Interviewer: Let's set out the material. The target is the ribonuclease P protein component from Geobacteraceae, possibly one domain of it.

Target sequence: MSARGNSFPKQYRLLSRSEYLRLSDSKTVVSGRSFLVVWRENGYEYPRLGITASRKTGNAVVRNRLKRHIREFFRHHCSLLPGVDLNVIVRRQAAENSAAALSSELQRAFQQIGSRTCCHESL

Starting binder, a 78-residue minibinder: MSKAYVLALLSGFFVMIGKESELANRIFQEMLDLIDKANEEALEELADALSDAIDEVEDEEKGLKAFEEIYKSFKKSQ

Predicted complex (target, then binder):
């Protein structure tokens, strides 16, 4: 179930220490110029998003702009994803890339995750 | 600085460096313990160091070295 409108309900967000710790067992990462995306299956029928943007990424205005872009992209494209938890870690380069480039990177990452998850149940 | 935020960076870096090393796994576990006791200033410094490492490290061997250096610095700041 995807989030609609401009809200981003808590059920679609990674919030707790234990949720982030579970990602440390992941062997699955998609790396790009703007983002490092760590993901793991979550056992639900919907994806959940965490965004990690350190102060090294930029000031609060820059970080909020990037987080907003990632949330909007997720909200509009979460149907590409199965039940996975994602941690989108924003790299310093992200602040210098265009909105189109950021969206292209996110789409590639989401498609890659969706493709890999479809196959793992077959062993 | 919330501990969940620092753990998000730590987990991302740990996965990025491949976590095949017994040393890396031991450092990761010790970092979890230190994070629980750390004050906000130490957590901010750790987050900065992890973020820099995520941006700068290009291979697993250099990643493990950086992880070890971050650990030593964080432990000393306690």

Designer: Nobody has measured binding for any of these designs; the structures and the shifts in affinity alike are computed by a structure prediction model.

Interviewer: The first step makes three substitutions in the binder: G12M in helix 1, L32W in helix 2 and I54Q in helix 3. What happens?

Designer: Predicted affinity falls sharply, and the model no longer places the binder with confidence. In the starting design, the binder's G12 only grazes the target's L36, V38 and I89. L32 rests on the target's L21, while I54 sits against I89 and its backbone hydrogen-bonds to R91. One possible reason is bulk, since methionine and tryptophan are both larger than what they replace, but three changes together can't say which one does the harm. The starting design remains the incumbent.

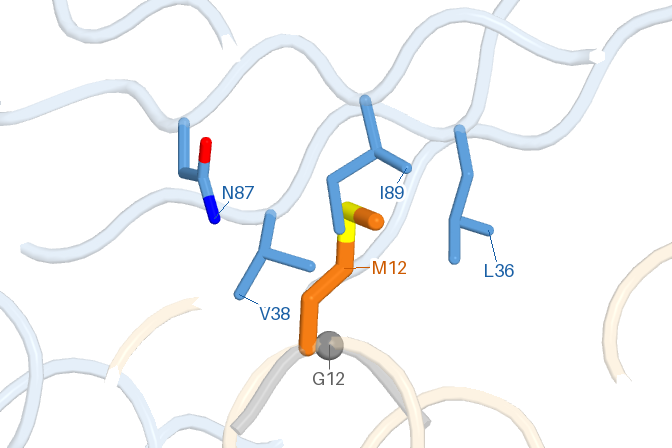
Close-up of G12M laid onto the earlier design's pose, with the old side chain gray, the new one orange and the target's L36, V38, N87 and I89 blue. Each close-up shows one of several predicted models, with close polar atoms joined by dashes; the text counts only contacts that most of the models share.

Interviewer: Next, position 54 alone: I54D, in helix 3.

Designer: Again predicted affinity falls steeply, and the confident placement is lost. This time the result belongs to one residue. I54 gives the incumbent a greasy contact with the target's I89, plus that backbone hydrogen bond to R91. Aspartate is charged, and a charge probably sits poorly against I89, even with the positive R91 nearby. I54 stays.

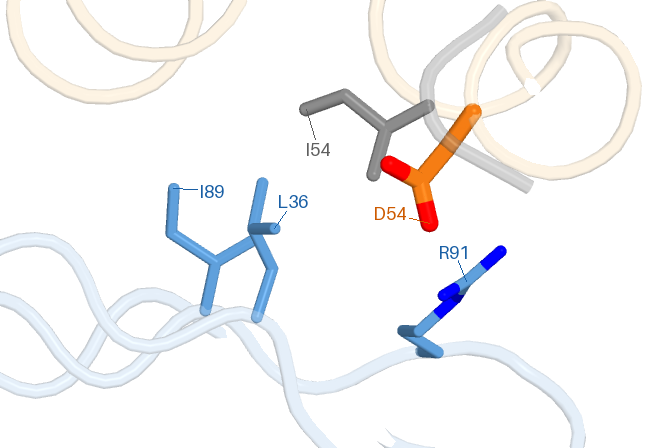
Close-up of I54D laid onto the earlier design's pose, with the target's L36, I89 and R91.

Interviewer: Now A8V and F14H in helix 1, with K19H in the loop that follows.

Designer: Predicted affinity drops a long way, with no reliable pose to inspect. Before the change, A8 lies against the target's Y20 and T52, and its backbone hydrogen-bonds to N87. F14 makes only slight contact with S24. K19 does more: its side chain hydrogen-bonds to the backbone of S24, D25 and S26. Histidine is shorter than lysine and may not keep those bonds, though the step doesn't separate the three substitutions. None is kept.

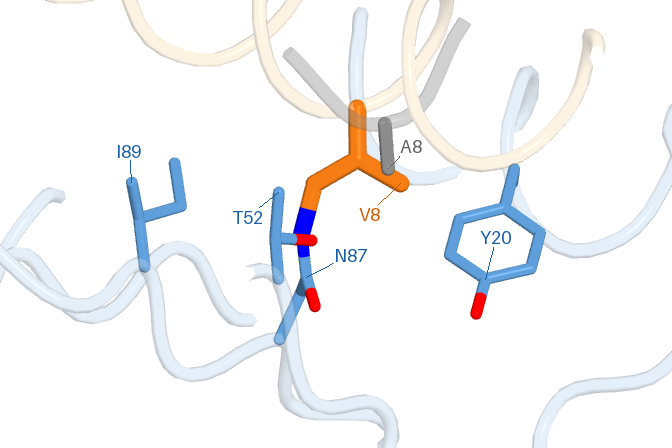
Close-up of A8V, with the target's Y20, T52, N87 and I89.

Interviewer: The following step works on acidic residues: D36N in helix 2, then E44L and D48E in helix 3.

Designer: Predicted affinity falls, though less drastically, and the pose holds. In the incumbent, D36 has a salt bridge with the target's R17, and E44 and D48 each have one with R55. N36 keeps only a hydrogen bond to R17, and L44 has little left to do with R55. E48 bridges both R55 and K56, yet S51 loses its contact with K56. The likely cost is the negative charge given up opposite arginines, but the step can't divide the blame. The incumbent is unchanged.

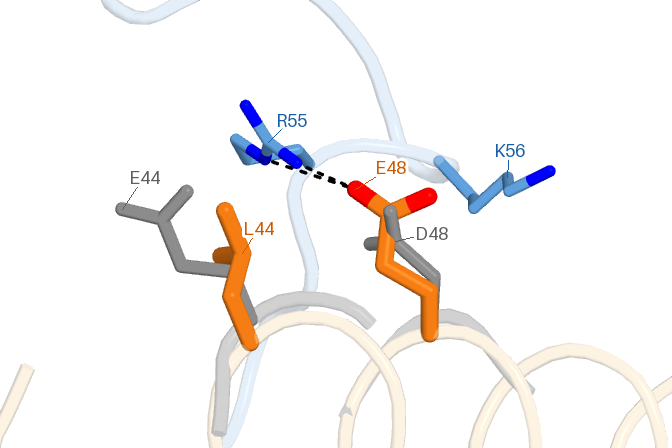
Close-up of D48E and E44L, with the target's R55 and K56.

Interviewer: Then L7Q and A8V in helix 1, together with K19E in the loop.

Designer: This one costs a great deal of predicted affinity, and confidence in the pose goes too. L7 lies along the target's R17 in the incumbent, A8 has the contacts I described, and K19 holds the S24 to S26 stretch. Glutamate at 19 would put a negative charge beside the target's D25, a plausible source of repulsion. Still, A8V is present in both failed steps that include a change at K19, so neither position can be judged alone.

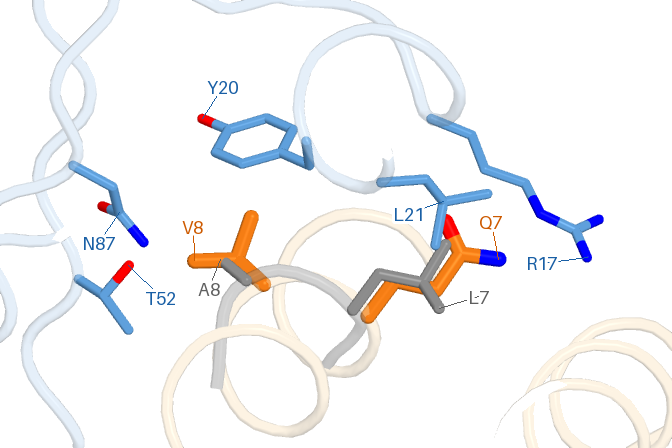
Close-up of A8V and L7Q, with the target's R17, Y20, L21, T52 and N87.

Interviewer: What about A8S in helix 1 with E45S and D48E in helix 3?

Designer: A sharp fall in predicted affinity, once more without a trustworthy pose. E45 has no steady contact with the target to begin with. A8 and D48 both do: A8 with Y20, T52 and N87, D48 with R55 and K56. The contacts don't explain why such modest swaps should cost so much, and nothing here isolates one of them.

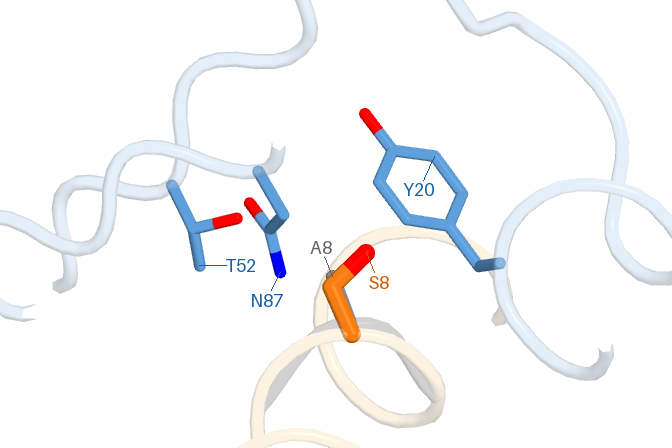
Close-up of A8S laid onto the earlier design's pose, with the target's Y20, T52 and N87.

Interviewer: A single substitution next: Y5D, near the start of helix 1.

Designer: Predicted affinity rises, and Y5D is carried forward in a new incumbent. The residue's own contact hardly changes, as both tyrosine and aspartate just brush the target's T52. Elsewhere, M1 gains a contact with S54 and L7 gains one with Y20. A negative charge may simply suit a target surface rich in arginine and lysine, but the listed contacts don't prove it.

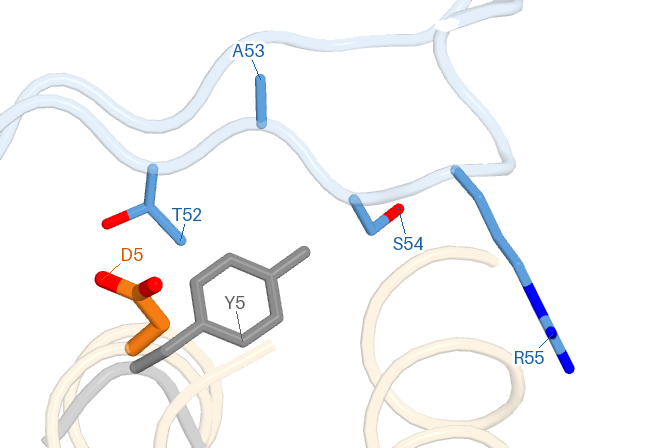
Close-up of Y5D, with the target's T52, A53, S54 and R55.

Interviewer: With D5 in place, the next step is V15L, further along helix 1.

Designer: Predicted affinity is essentially unchanged, so V15 stays. Valine touches the target's S24, S26, V29 and V38; leucine keeps S24 and V29. Two hydrogen bonds also vanish nearby, from A8's backbone to N87 and from S11's side chain to the backbone of Y20. Leucine's greasy bulk perhaps makes up for those losses.

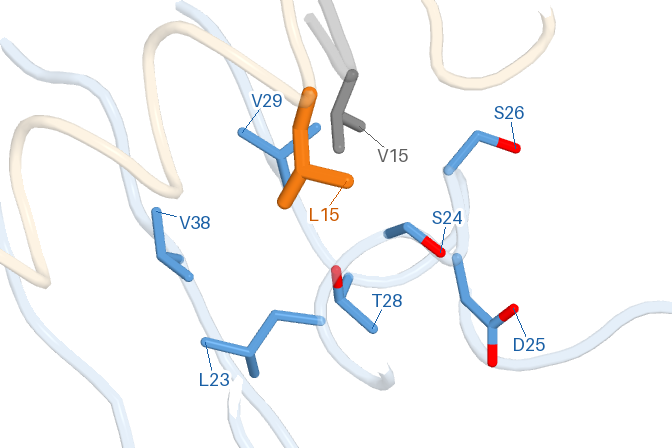
Close-up of V15L, with the target's L23, S24, D25, S26, T28, V29 and V38.

Interviewer: Position 15 again, now as isoleucine: A4V and V15I in helix 1, with D55E in helix 3.

Designer: Predicted affinity falls, even though several contacts grow. V4 settles on the target's S16 and Y20, and I15 keeps all of valine's neighbors and adds K27. On the other side, E55 holds its salt bridge with R91 but loses the one with R92, and S11 loses its hydrogen bond to the backbone of Y20. Those lost polar links may outweigh the added greasy contact, though the three substitutions aren't separated. The incumbent stands.

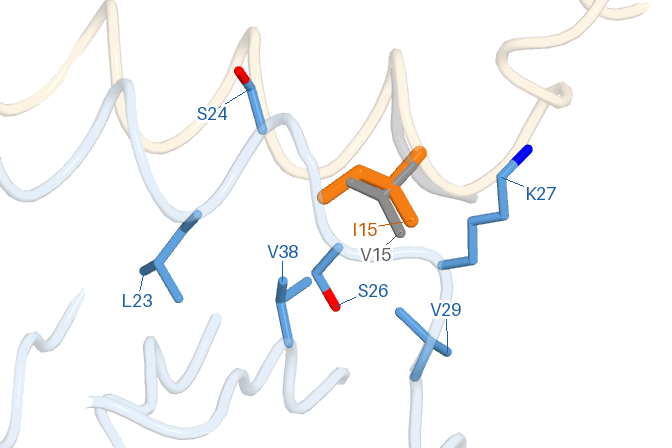
Close-up of V15I, with the target's L23, S24, S26, K27, V29 and V38.

Interviewer: Now the charge at position 5 is reversed: D5K.

Designer: Predicted affinity falls, and the binder settles in a different pose. K5 ends up against the target's S24, where D5 only brushes T52. As a single substitution it's informative: a positive charge here probably meets repulsion from the target's many basic residues. D5 is retained.

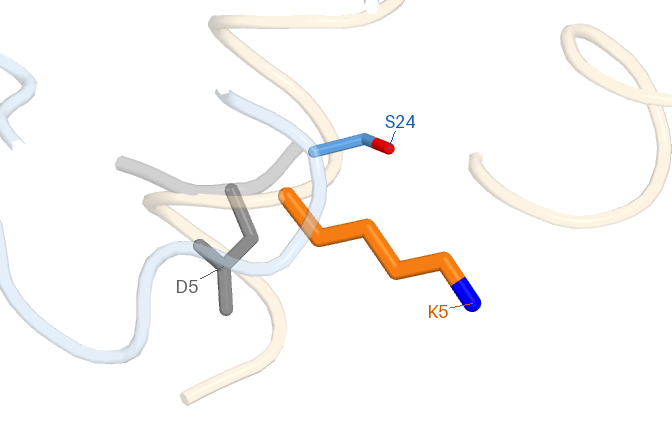
Close-up of D5K, the old binder laid onto the new pose, with the target's S24.

Interviewer: The next step puts three changes along helix 1: A8S, S11T and V15L.

Designer: Predicted affinity rises, and all three go into the new incumbent. S8 hydrogen-bonds to the target's T52 and N87. T11 gives up the bond to the backbone of Y20 and rests on Y20 and L23 instead, while L15 sits against L23 and V29. A small gain in greasy surface at 11 and 15 may help. V15L alone made no real difference earlier, so the benefit comes from the other two or from the combination.

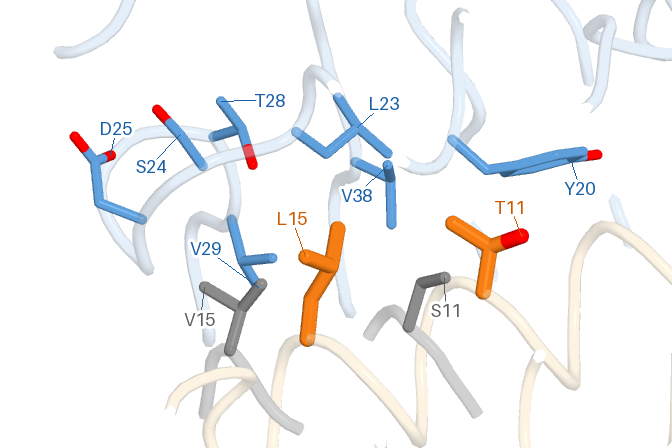
Close-up of V15L and S11T, with the target's Y20, L23, S24, D25, T28, V29 and V38.

Interviewer: Then F28Y in helix 2, with E44V and D48M in helix 3.

Designer: Predicted affinity falls sharply, although the binder is still placed. Y28 gains contact with the target's S24, and A4 gains Y20. Against that, both salt bridges to R55 disappear: V44 scarcely reaches it, and M48 touches only K56. Trading two negative charges for neutral side chains opposite a basic patch is the likeliest cause, without settling which matters more. All three are dropped.

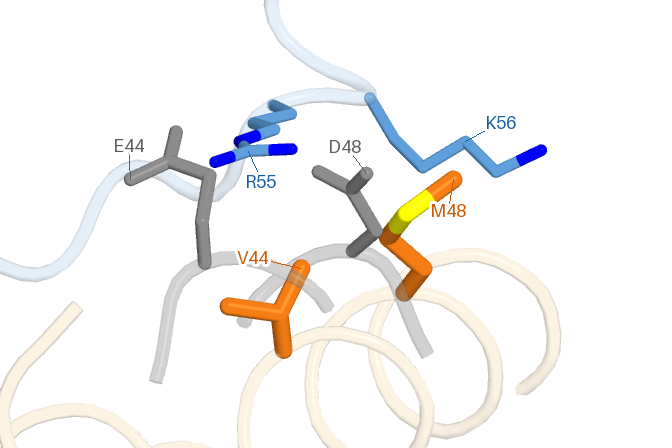
Close-up of D48M and E44V, with the target's R55 and K56.

Interviewer: Next, L15F in helix 1, L32I in helix 2 and D52E in helix 3.

Designer: This lowers predicted affinity. F15 actually touches more than L15 does, adding the target's S24 and V38. I32 loses the faint contact L32 has with R17, and E52 keeps its salt bridge with K56 but loses the one with R92. That lost charge pairing is one candidate reason; the step can't clear or convict the phenylalanine. The incumbent holds.

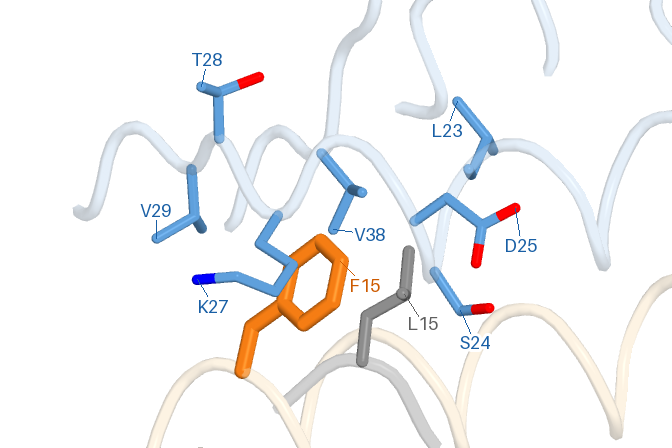
Close-up of L15F, with the target's L23, S24, D25, K27, T28, V29 and V38.

Interviewer: Back to the start of helix 1, with D5E, L7M and S8I.

Designer: Predicted affinity rises, and these three are carried forward as well. E5 keeps the negative charge and the same light touch on the target's I51 and T52. M7 now rests on L21. I8 gives up serine's hydrogen bonds to T52 and N87 but covers Y20, L23, N87 and I89, and L9 also reaches I89. Burying more greasy surface probably pays for the lost bonds, though credit is shared among the three.

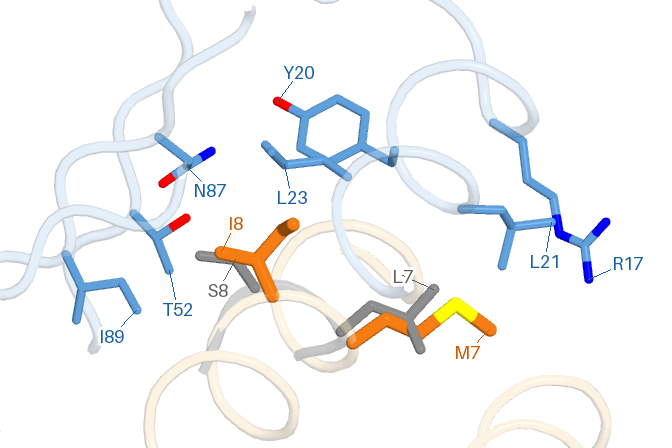
Close-up of S8I and L7M, the old binder laid onto the new pose, with the target's R17, Y20, L21, L23, T52, N87 and I89.

Interviewer: Now larger side chains at two nearby positions, A4I and L9F, along with D48E in helix 3.

Designer: A steep fall in predicted affinity. I4 loses A4's contact with the target's Y20, while F9 keeps the same neighbors as L9, T52 and I89. E48 still touches K56 but no longer pairs with R55, and S51 loses K56 too. The missing salt bridge is a reasonable suspect, but the added bulk could matter as well. The incumbent is untouched.

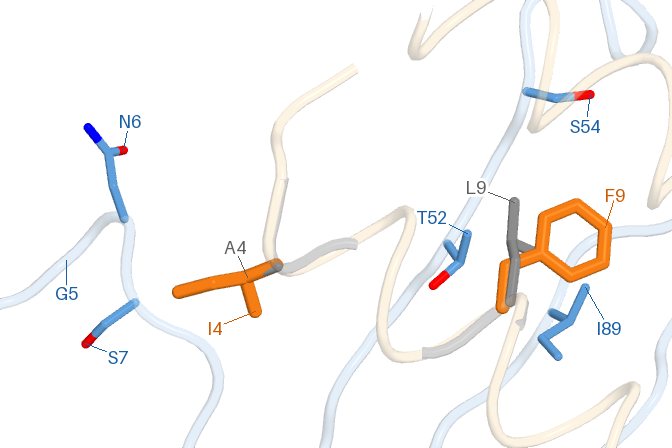
Close-up of L9F and A4I, the old binder laid onto the new pose, with the target's G5, N6, S7, T52, S54 and I89.

Interviewer: And M7I, on its own?

Designer: Predicted affinity barely moves, so M7 stays. Isoleucine loses the contact with the target's L21 and only skims Y20. Both side chains are greasy, which may be most of what this position asks for.

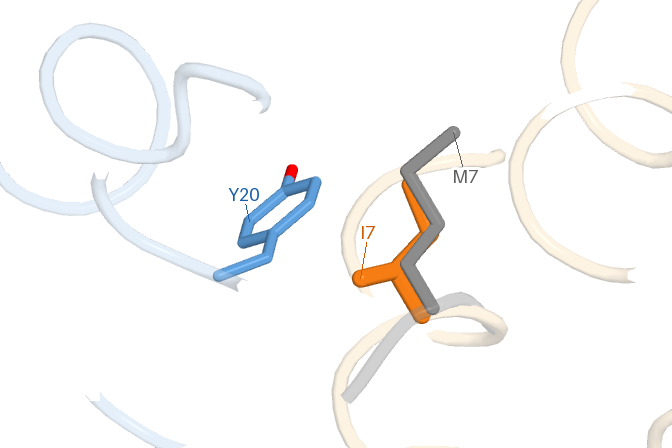
Close-up of M7I, the old binder laid onto the new pose, with the target's Y20.

Interviewer: So where does the design end up?

Designer: The best design carries Y5E, L7M, A8I, S11T and V15L relative to the start. Its predicted affinity is far higher than the starting design's, and its predicted pose is confident.

Final binder sequence: MSKAEVMILLTGFFLMIGKESELANRIFQEMLDLIDKANEEALEELADALSDAIDEVEDEEKGLKAFEEIYKSFKKSQ

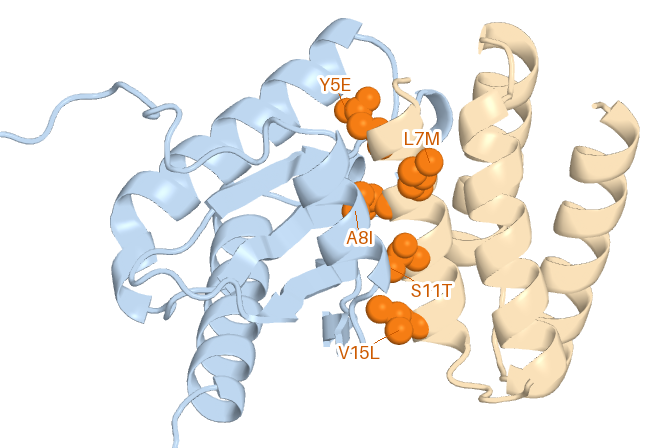
The whole final complex, target pale blue and binder pale orange, with the side chains that differ from the start shown as orange spheres.

Interviewer: What does this target want from a binder, then?

Designer: The predictions favor two kinds of surface. Helix 1 supplies the greasy one: M7, I8, L9 and L15 cover the target's L21, Y20, L23, I89 and V29. Position 7 accepts methionine or isoleucine about equally. At 8, isoleucine appears in the best design, while valine appears only in failed groups on the starting design, so that comparison isn't clean. T11 adds a side-chain hydrogen bond to the backbone of S24.

Helix 3 supplies the acidic one, with D48, D52 and D55 facing the target's R55, K56, R91 and R92; from helix 2, D36 pairs with R17. The predictions favor keeping these as aspartate. Every step that alters one loses predicted affinity, even when glutamate keeps the charge, but always alongside other substitutions, so that preference is likely rather than proven.

Two lessons rest on single substitutions. Position 54 should stay greasy, since aspartate there ruins the prediction. Position 5 should avoid lysine; aspartate improves on tyrosine, and glutamate sits in the best design.

Finally, more contact isn't automatically better: isoleucine and phenylalanine at 15 both touch more of the target, yet both belong to steps that lose predicted affinity.